# Mutating a nanobody against ribosomal protein bL17

The target is large ribosomal subunit protein bL17 from the Terrabacteria group.

Target sequence: MPFSKLGRNKSQRRALLRTLMTDLIVNEQIITTESKAKELQRLADKMITLAKKGTLHTRRQAARHLFDEKINEETTVLQKLFQKLASQYLNCQGGYTRVIKTVPRRGDAAPMAIIAFA

Starting nanobody (numbered sequentially, like the target): QVQLVESGGGLVQAGGSLRLSCAASGFISSDAYLGWYRQAPGKEREFVAAIHWSDGSTYYADSVKGRFTISRDNAKNTVYLQMNSLKPEDTAVYYCAVIQRPRGSIGILYIYWGQGTQVTVSS

Predicted structure:
């Protein structure tokens, strides 16, 4: 994926984080740059917290940070977040993901990390 | 999907050596990394070593540099970790891992884990 600092970085960053958040929910682990993984970790904590509350309002808030694609015929991304992932962490207070450093990216040697639900 | 089976773990005295093997089956991309992570009781899983599948470039955590050597046998779809001068701090479950894009996928890299093999280093 090309790296760019041009244009409206805040809007582009939100769209990228939305994609990454979607992929993290779908796959429960992903690999990205260390800086994006740390930023995504903060968003994922917010998303699990919203899902644990489980209200219509929190569902609408969560929907702004992901693309609610179908994972399979029965389950969307938002449904997985609110039903499966939230139930796994009902007795936890934060710390829902882990970030593990890994090999640098080829080409630019960017520091990379794995982010996964704990 | 790729599947990974580790072997070679066990009990060894400090200063000793062990060789871990990881047999991979299924799809392995030419630009994949194969490697080893470890997790001690009560600690986070951490990177140990990795090798690029096609060109053989190696990467090591600082804590193991000079003591551990990663190698590969592409014909056998196997990666090895030679662990020398073992210390009690090396005691952990060692996991084989593959980092690659899934077959037919564009975009996000995934990590695939083996089941792990226990390494215990006694003083």
């Amino acid at each position: 994926m090309p790296f760019s600092k041009l244009g409206r970085n805040k809007s582009q960053r939100r769209a990228l984080l939305r994609t990454l958040m979607t992929d993290l929910i779908v796959n429960e682990q992903i690999i990205t740059t260390e800086s994006k993984a740390k930023e995504l970790q903060r968003l994922a904590d917010k998303m699990i917290t919203l899902a644990k509350k489980g209200t219509l309002h929190t569902r609408r808030q969560a929907a702004r940070h992901l693309f609610d694609e179908k994972i399979n015929e029965e389950t969307t991304v938002l449904q997985k977040l609110f039903q499966k992932l939230a139930s796994q962490y009902l007795n936890c207070q934060g710390g829902y993901t882990r970030v593990i450093k890994t090999v640098p990216r080829r080409g630019d040697a960017a520091p990379m990390a794995i982010i996964a639900f704990a | 999907q790729v599947q990974l089976v580790e072997s070679g773990g066990g009990l060894v005295q400090a200063g000793g050596s062990l060789r871990l093997s990881c047999a991979a089956s299924g799809f392995i991309s030419s630009d994949a990394y194969l490697g080893w992570y470890r997790q001690a009781p009560g600690k986070e899983r951490e990177f140990v070593a990795a090798i690029h599948w096609s060109d053989g470039s190696t990467y090591y955590a600082d804590s193991v540099k000079g003591r551990f050597t990663i190698s590969r046998d592409n014909a056998k779809n196997t990666v090895y970790l030679q662990m020398n001068s073992l210390k009690p701090e090396d005691t952990a479950v060692y996991y084989c891992a593959v980092i690659q894009r899934p077959r037919g996928s564009i975009g996000i890299l995934y990590i695939y884990w083996g089941q792990g093999t226990q390494v215990t280093v006694s003083s």

All structures and binding outcomes here are computational predictions, not experimental measurements.

## H52W and Y110R

With H52W and Y110R in place, the binder is predicted to outbind the starting design. In CDR2, W52 lies against target R106 as histidine did, and its larger ring may suit the arginine's flat, charged end better. In CDR3, R110 keeps tyrosine's hydrogen bond to target N27 but loses the packing there. Either mutation could be responsible, and this mutant becomes the current lead.

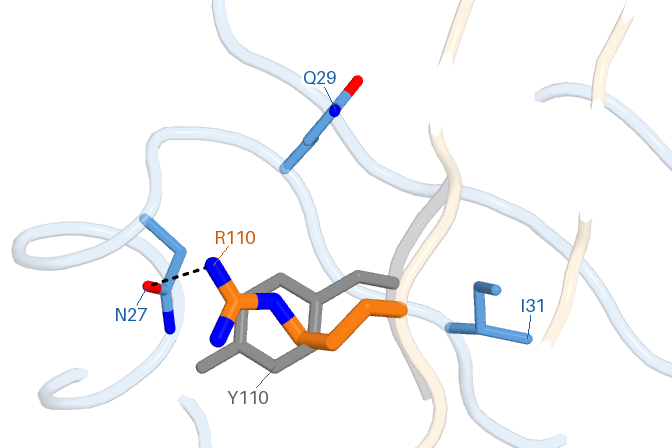
Y110R near target N27, Q29 and I31, with the old side chain gray, the new one orange and target residues blue. Each close-up shows one of several predicted models, with close polar atoms joined by dashes; the text counts only contacts that most of the models share.

## A50Y and L109A

A50Y and L109A greatly reduce predicted engagement. In CDR2, Y50 gains a hydrogen bond to target T102 and presses on V103, which alanine only grazed. A109 in CDR3 merely brushes target I30 and I31. Meanwhile, binder F47 loses target V103, and binder I111 and W113 lose packing and a hydrogen bond, respectively, with target Q29. The bulky tyrosine may make its contacts at the expense of others.

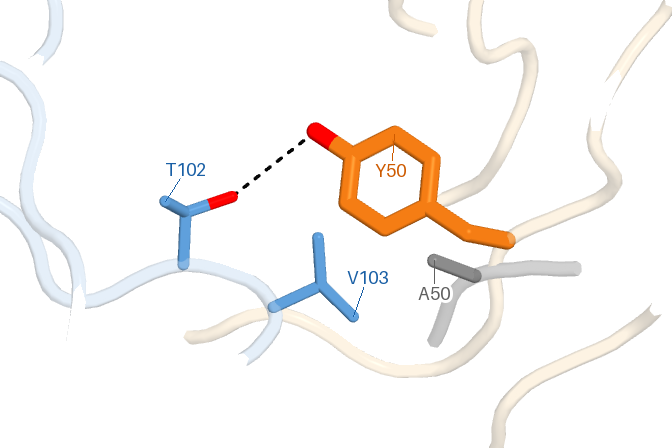
A50Y beside target T102 and V103.

## Y33Q, I108A and L109R

With Y33Q, I108A and L109R introduced, predicted affinity rises. Q33 in CDR1 still rests against target V103. In CDR3, A108 gives up most of isoleucine's contact with target D23, while R109 skims I31 and M112. The visible gain is indirect: binder S57 now hydrogen-bonds to target R106, perhaps because the slimmer Q33 lets that arginine settle differently. All three mutations enter the current lead.

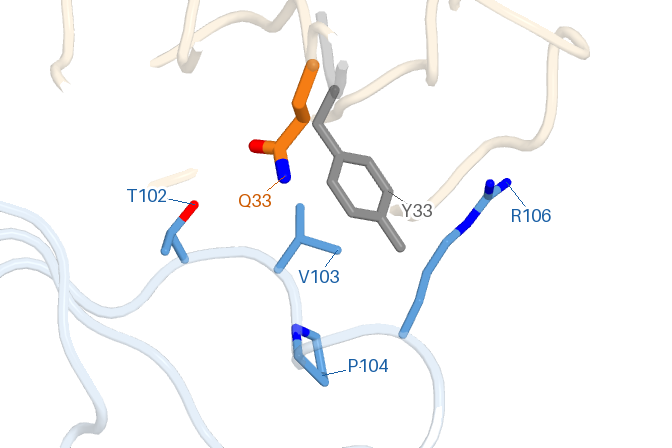
Y33Q with target T102, V103, P104 and R106.

## D55F and Y59Q

Carrying D55F and Y59Q, the binder is expected to fall far short of the current lead. Both positions are in CDR2, where D55 formed a salt bridge with target R106 and Y59 covered V103 and P104. The mutant cannot be placed reliably on the target, so its contacts are unknown. Losing both a charge pair and an aromatic surface is a plausible cause.

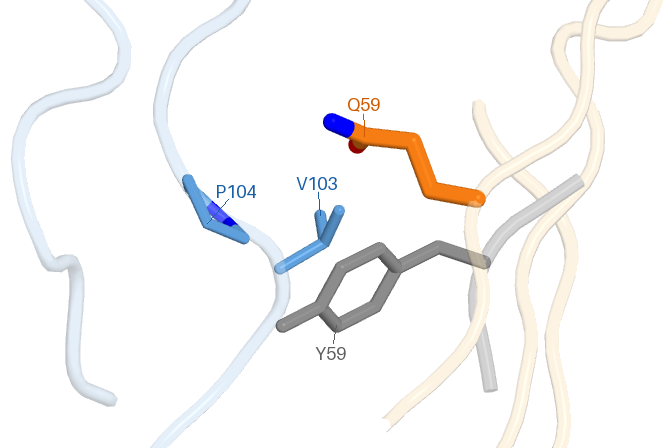
Y59Q near target V103 and P104.

## S54Q, S57T and Y59A

The predicted effect of S54Q, S57T and Y59A, all in CDR2, is much weaker engagement. Q54 loses serine's faint touch on target R106, and T57 stays near that arginine without the hydrogen bond. A59 reaches target V103 but no longer P104, and binder Q33 slips off V103. Together, the mutations appear to loosen the hold on this target loop.

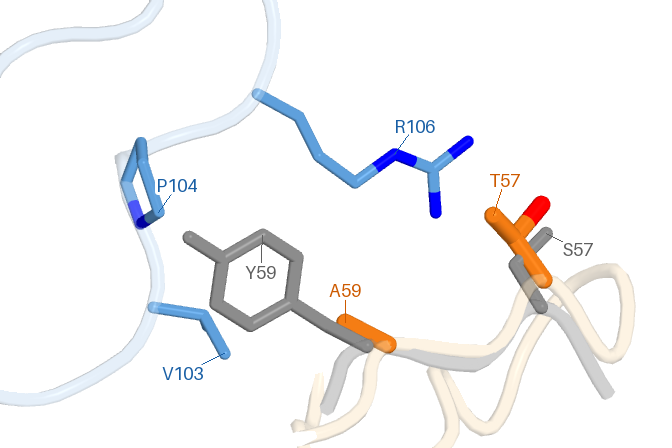
Y59A and S57T with target V103, P104 and R106.

## A108K and R110I

After A108K and R110I, computed affinity holds about steady. K108 turns alanine's marginal contact with target D23 into packing and a salt bridge, while I110 abandons arginine's contact with target N27. A gain and a loss within CDR3 may be cancelling out. The current lead stays.

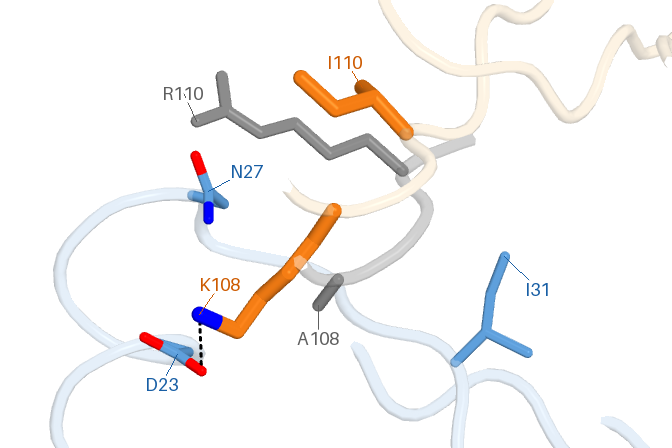
A108K and R110I with target D23, N27 and I31.

## I106G and R109L

With I106G and R109L in CDR3, the binder is predicted to outperform the current lead. The restored L109 nestles against target I31, a hydrophobic partner that arginine only skimmed, and binder R110 gains a salt bridge to target D23. Binder position 106 makes no lasting contact before or after, so any contribution from glycine probably comes through loop shape. Both mutations are carried forward.

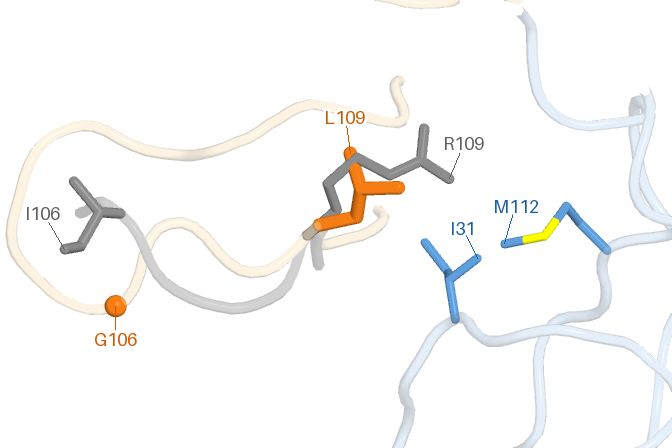
R109L and I106G with target I31 and M112.

## Q33Y, W52H and R110Y

Q33Y, W52H and R110Y, which restore starting residues, sharply reduce modelled engagement. Y33 touches target R106 as well as V103, and H52 still meets R106. Y110 hydrogen-bonds to target N27 but cannot replace the salt bridge to D23. Binder S57 loses its hydrogen bond to target R106, and framework Y37 and R45 lose packing against target T102 and I100, respectively, suggesting a wider shift in fit.

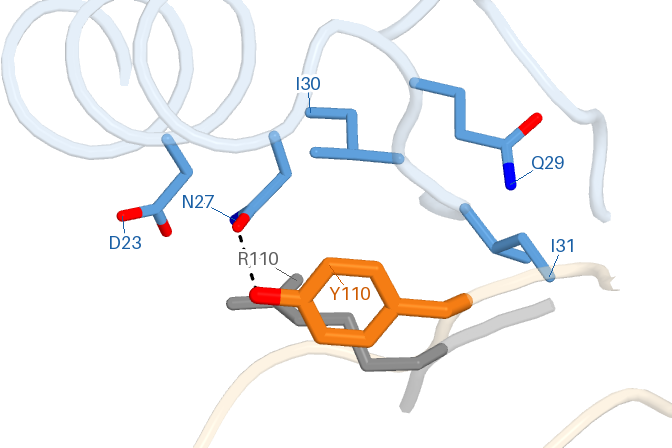
R110Y with target D23, N27, Q29, I30 and I31.

## W52H, G106P and R110Y

With W52H, G106P and R110Y introduced, predicted affinity falls steeply. H52 offers target R106 a smaller ring, and Y110 keeps contact with target N27 but forfeits the D23 salt bridge. Binder P106, like glycine, stays clear of the target, though it may stiffen CDR3. Since binder Q33 is retained, a large drop evidently does not require tyrosine at that position.

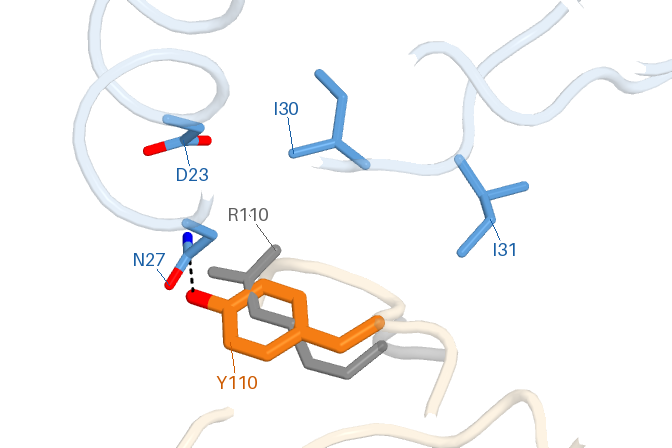
R110Y with target D23, N27, I30 and I31.

## D55W and Y59V

With D55W and Y59V in place, the binder is expected to underperform the current lead by a wide margin. W55 leans on target R106 but has no charge to pair with it, and binder S57 loses its hydrogen bond there. V59 scarcely reaches target V103 and misses P104. Added bulk at 55 apparently cannot make up for these combined losses.

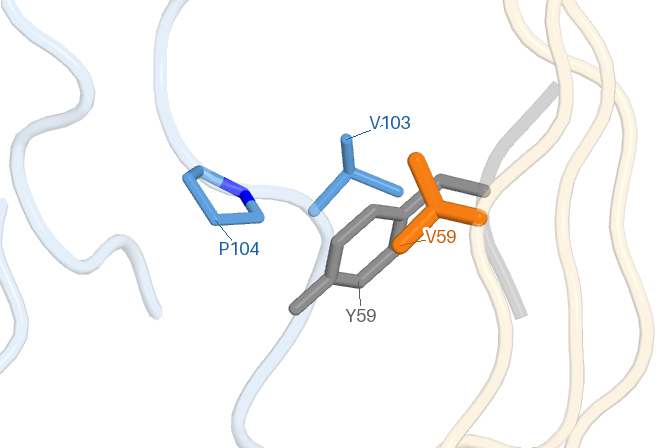
Y59V near target V103 and P104.

## L109G and I111L

L109G and I111L in CDR3 reduce predicted engagement. Glycine removes the side chain that sat against target I31. L111 preserves the backbone hydrogen bond to target Q29 and the packing with Q29 and I114, but it too loses I31. The salt bridge from binder R110 to target D23 also disappears, so hydrophobic contact with this strand may help position the loop.

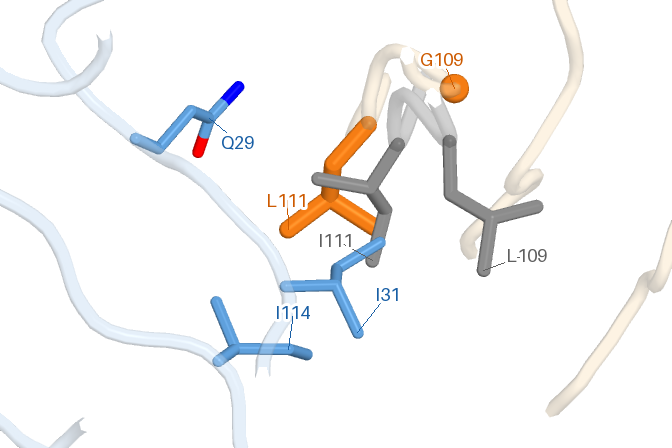
I111L and L109G with target Q29, I31 and I114.

## Q33N and W52H

Once Q33N and W52H are made, computed affinity drops sharply. Asparagine, one carbon shorter than glutamine, only grazes target V103, while H52 remains against R106. Binder Y37 loses its packing with target T102, and binder S57 its hydrogen bond to R106. Shortening both side chains may leave the target loop poorly supported.

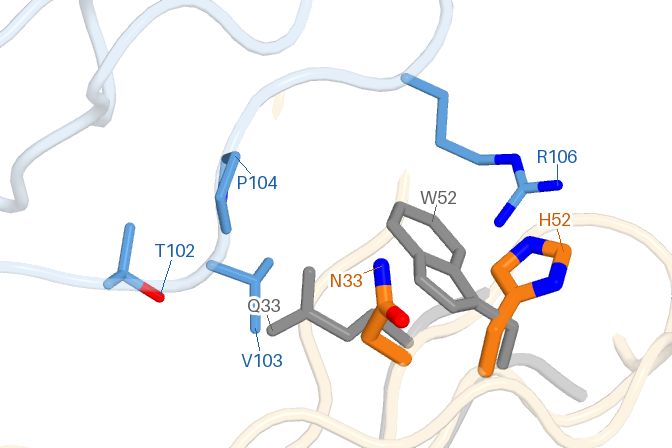
W52H and Q33N with target T102, V103, P104 and R106.

## W52R, D55Y and S57D

Bearing W52R, D55Y and S57D, the binder is predicted to trail the current lead by far. R52 still touches target R106, but now sets one positive charge beside another. Y55 and D57 make no stable contact, so both the salt bridge and the hydrogen bond to R106 vanish. In this setting, an aspartate at 57 does not substitute for one at 55.

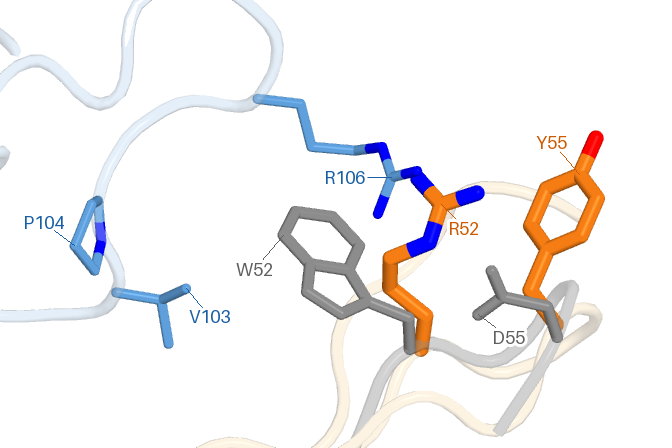
W52R and D55Y with target V103, P104 and R106.

## Q33Y and W52H

Predicted engagement is greatly reduced by Q33Y and W52H, even with binder R110 retained. Y33 keeps target V103 and adds packing and a hydrogen bond with R106, which H52 also touches. Yet binder S57 loses its bond to R106, and binder Y37 its packing with target T102. Every mutant that restores H52 fares much worse, which points toward tryptophan, although W52H is never tested alone.

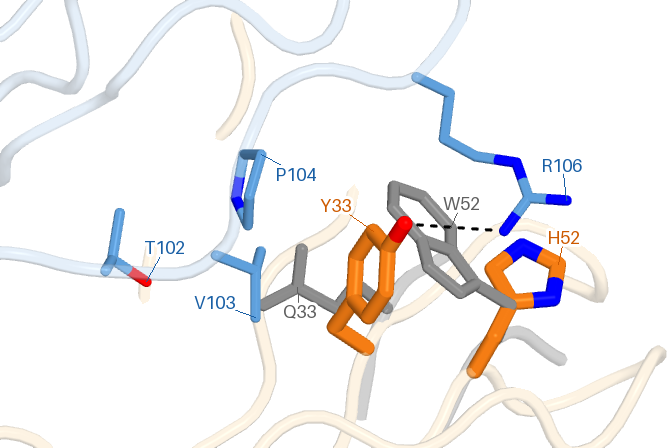
Q33Y and W52H with target T102, V103, P104 and R106.

## A50T and S54N

With A50T and S54N introduced in CDR2, predicted affinity falls. T50 meets target V103 more fully than alanine did, and N54, like serine, only brushes R106. However, binder Q33 loses V103, and binder R110 loses its salt bridge to target D23. As with A50Y, a larger residue at 50 may displace other contacts.

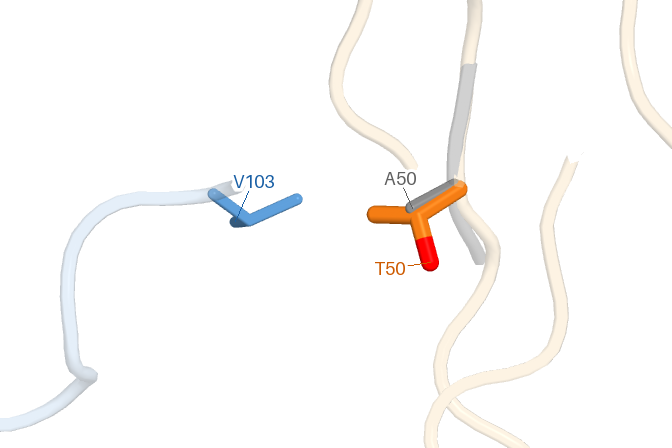
A50T beside target V103.

## What the target wants from a binder

The best design is the mutant made with I106G and R109L. It differs from the start by Y33Q, H52W, I106G, I108A and Y110R, and is predicted to bind far better, with a confidently modelled interface.

Final sequence: QVQLVESGGGLVQAGGSLRLSCAASGFISSDAQLGWYRQAPGKEREFVAAIWWSDGSTYYADSVKGRFTISRDNAKNTVYLQMNSLKPEDTAVYYCAVIQRPRGSGGALRIYWGQGTQVTVSS

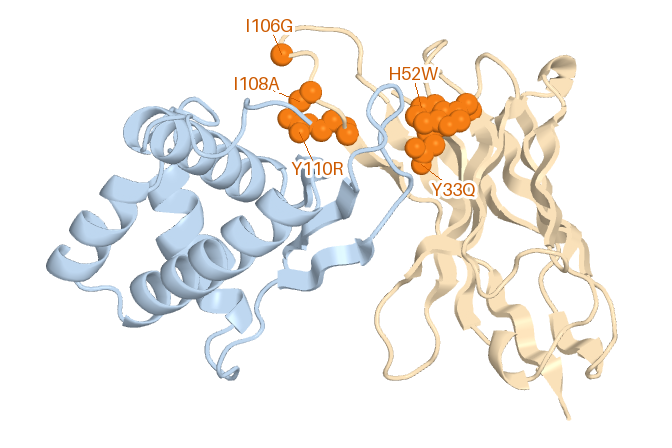
The final complex, with the target pale blue, the binder pale orange and side chains that differ from the start as orange spheres.

Because mutations came in groups, individual preferences are inferences. Around target R106, the predictions favor a large aromatic ring (binder W52), a negative charge (D55) and a small hydrogen-bonding side chain (S57). Binder Y59 covers target V103 and P104, with Q33 and F47 also against V103.

In CDR3, they favor hydrophobic I99, L109 and I111 against target I31, and a positive R110 that reaches target D23 and N27. The backbone of binder I111 hydrogen-bonds to target Q29.

The unmutated framework completes the modelled interface. Binder Y37 contacts target I100, T102 and I114, binder W113 meets target Q29 and I114, binder R45 lies against target I100, and binder E44 pairs with target R98.

The predictions argue against enlarging binder A50, shrinking W52 or Y59, removing the charge of D55, placing a positive charge beside target R106, or stripping hydrophobic contact from target I31. A new contact seems to help little when it costs established ones.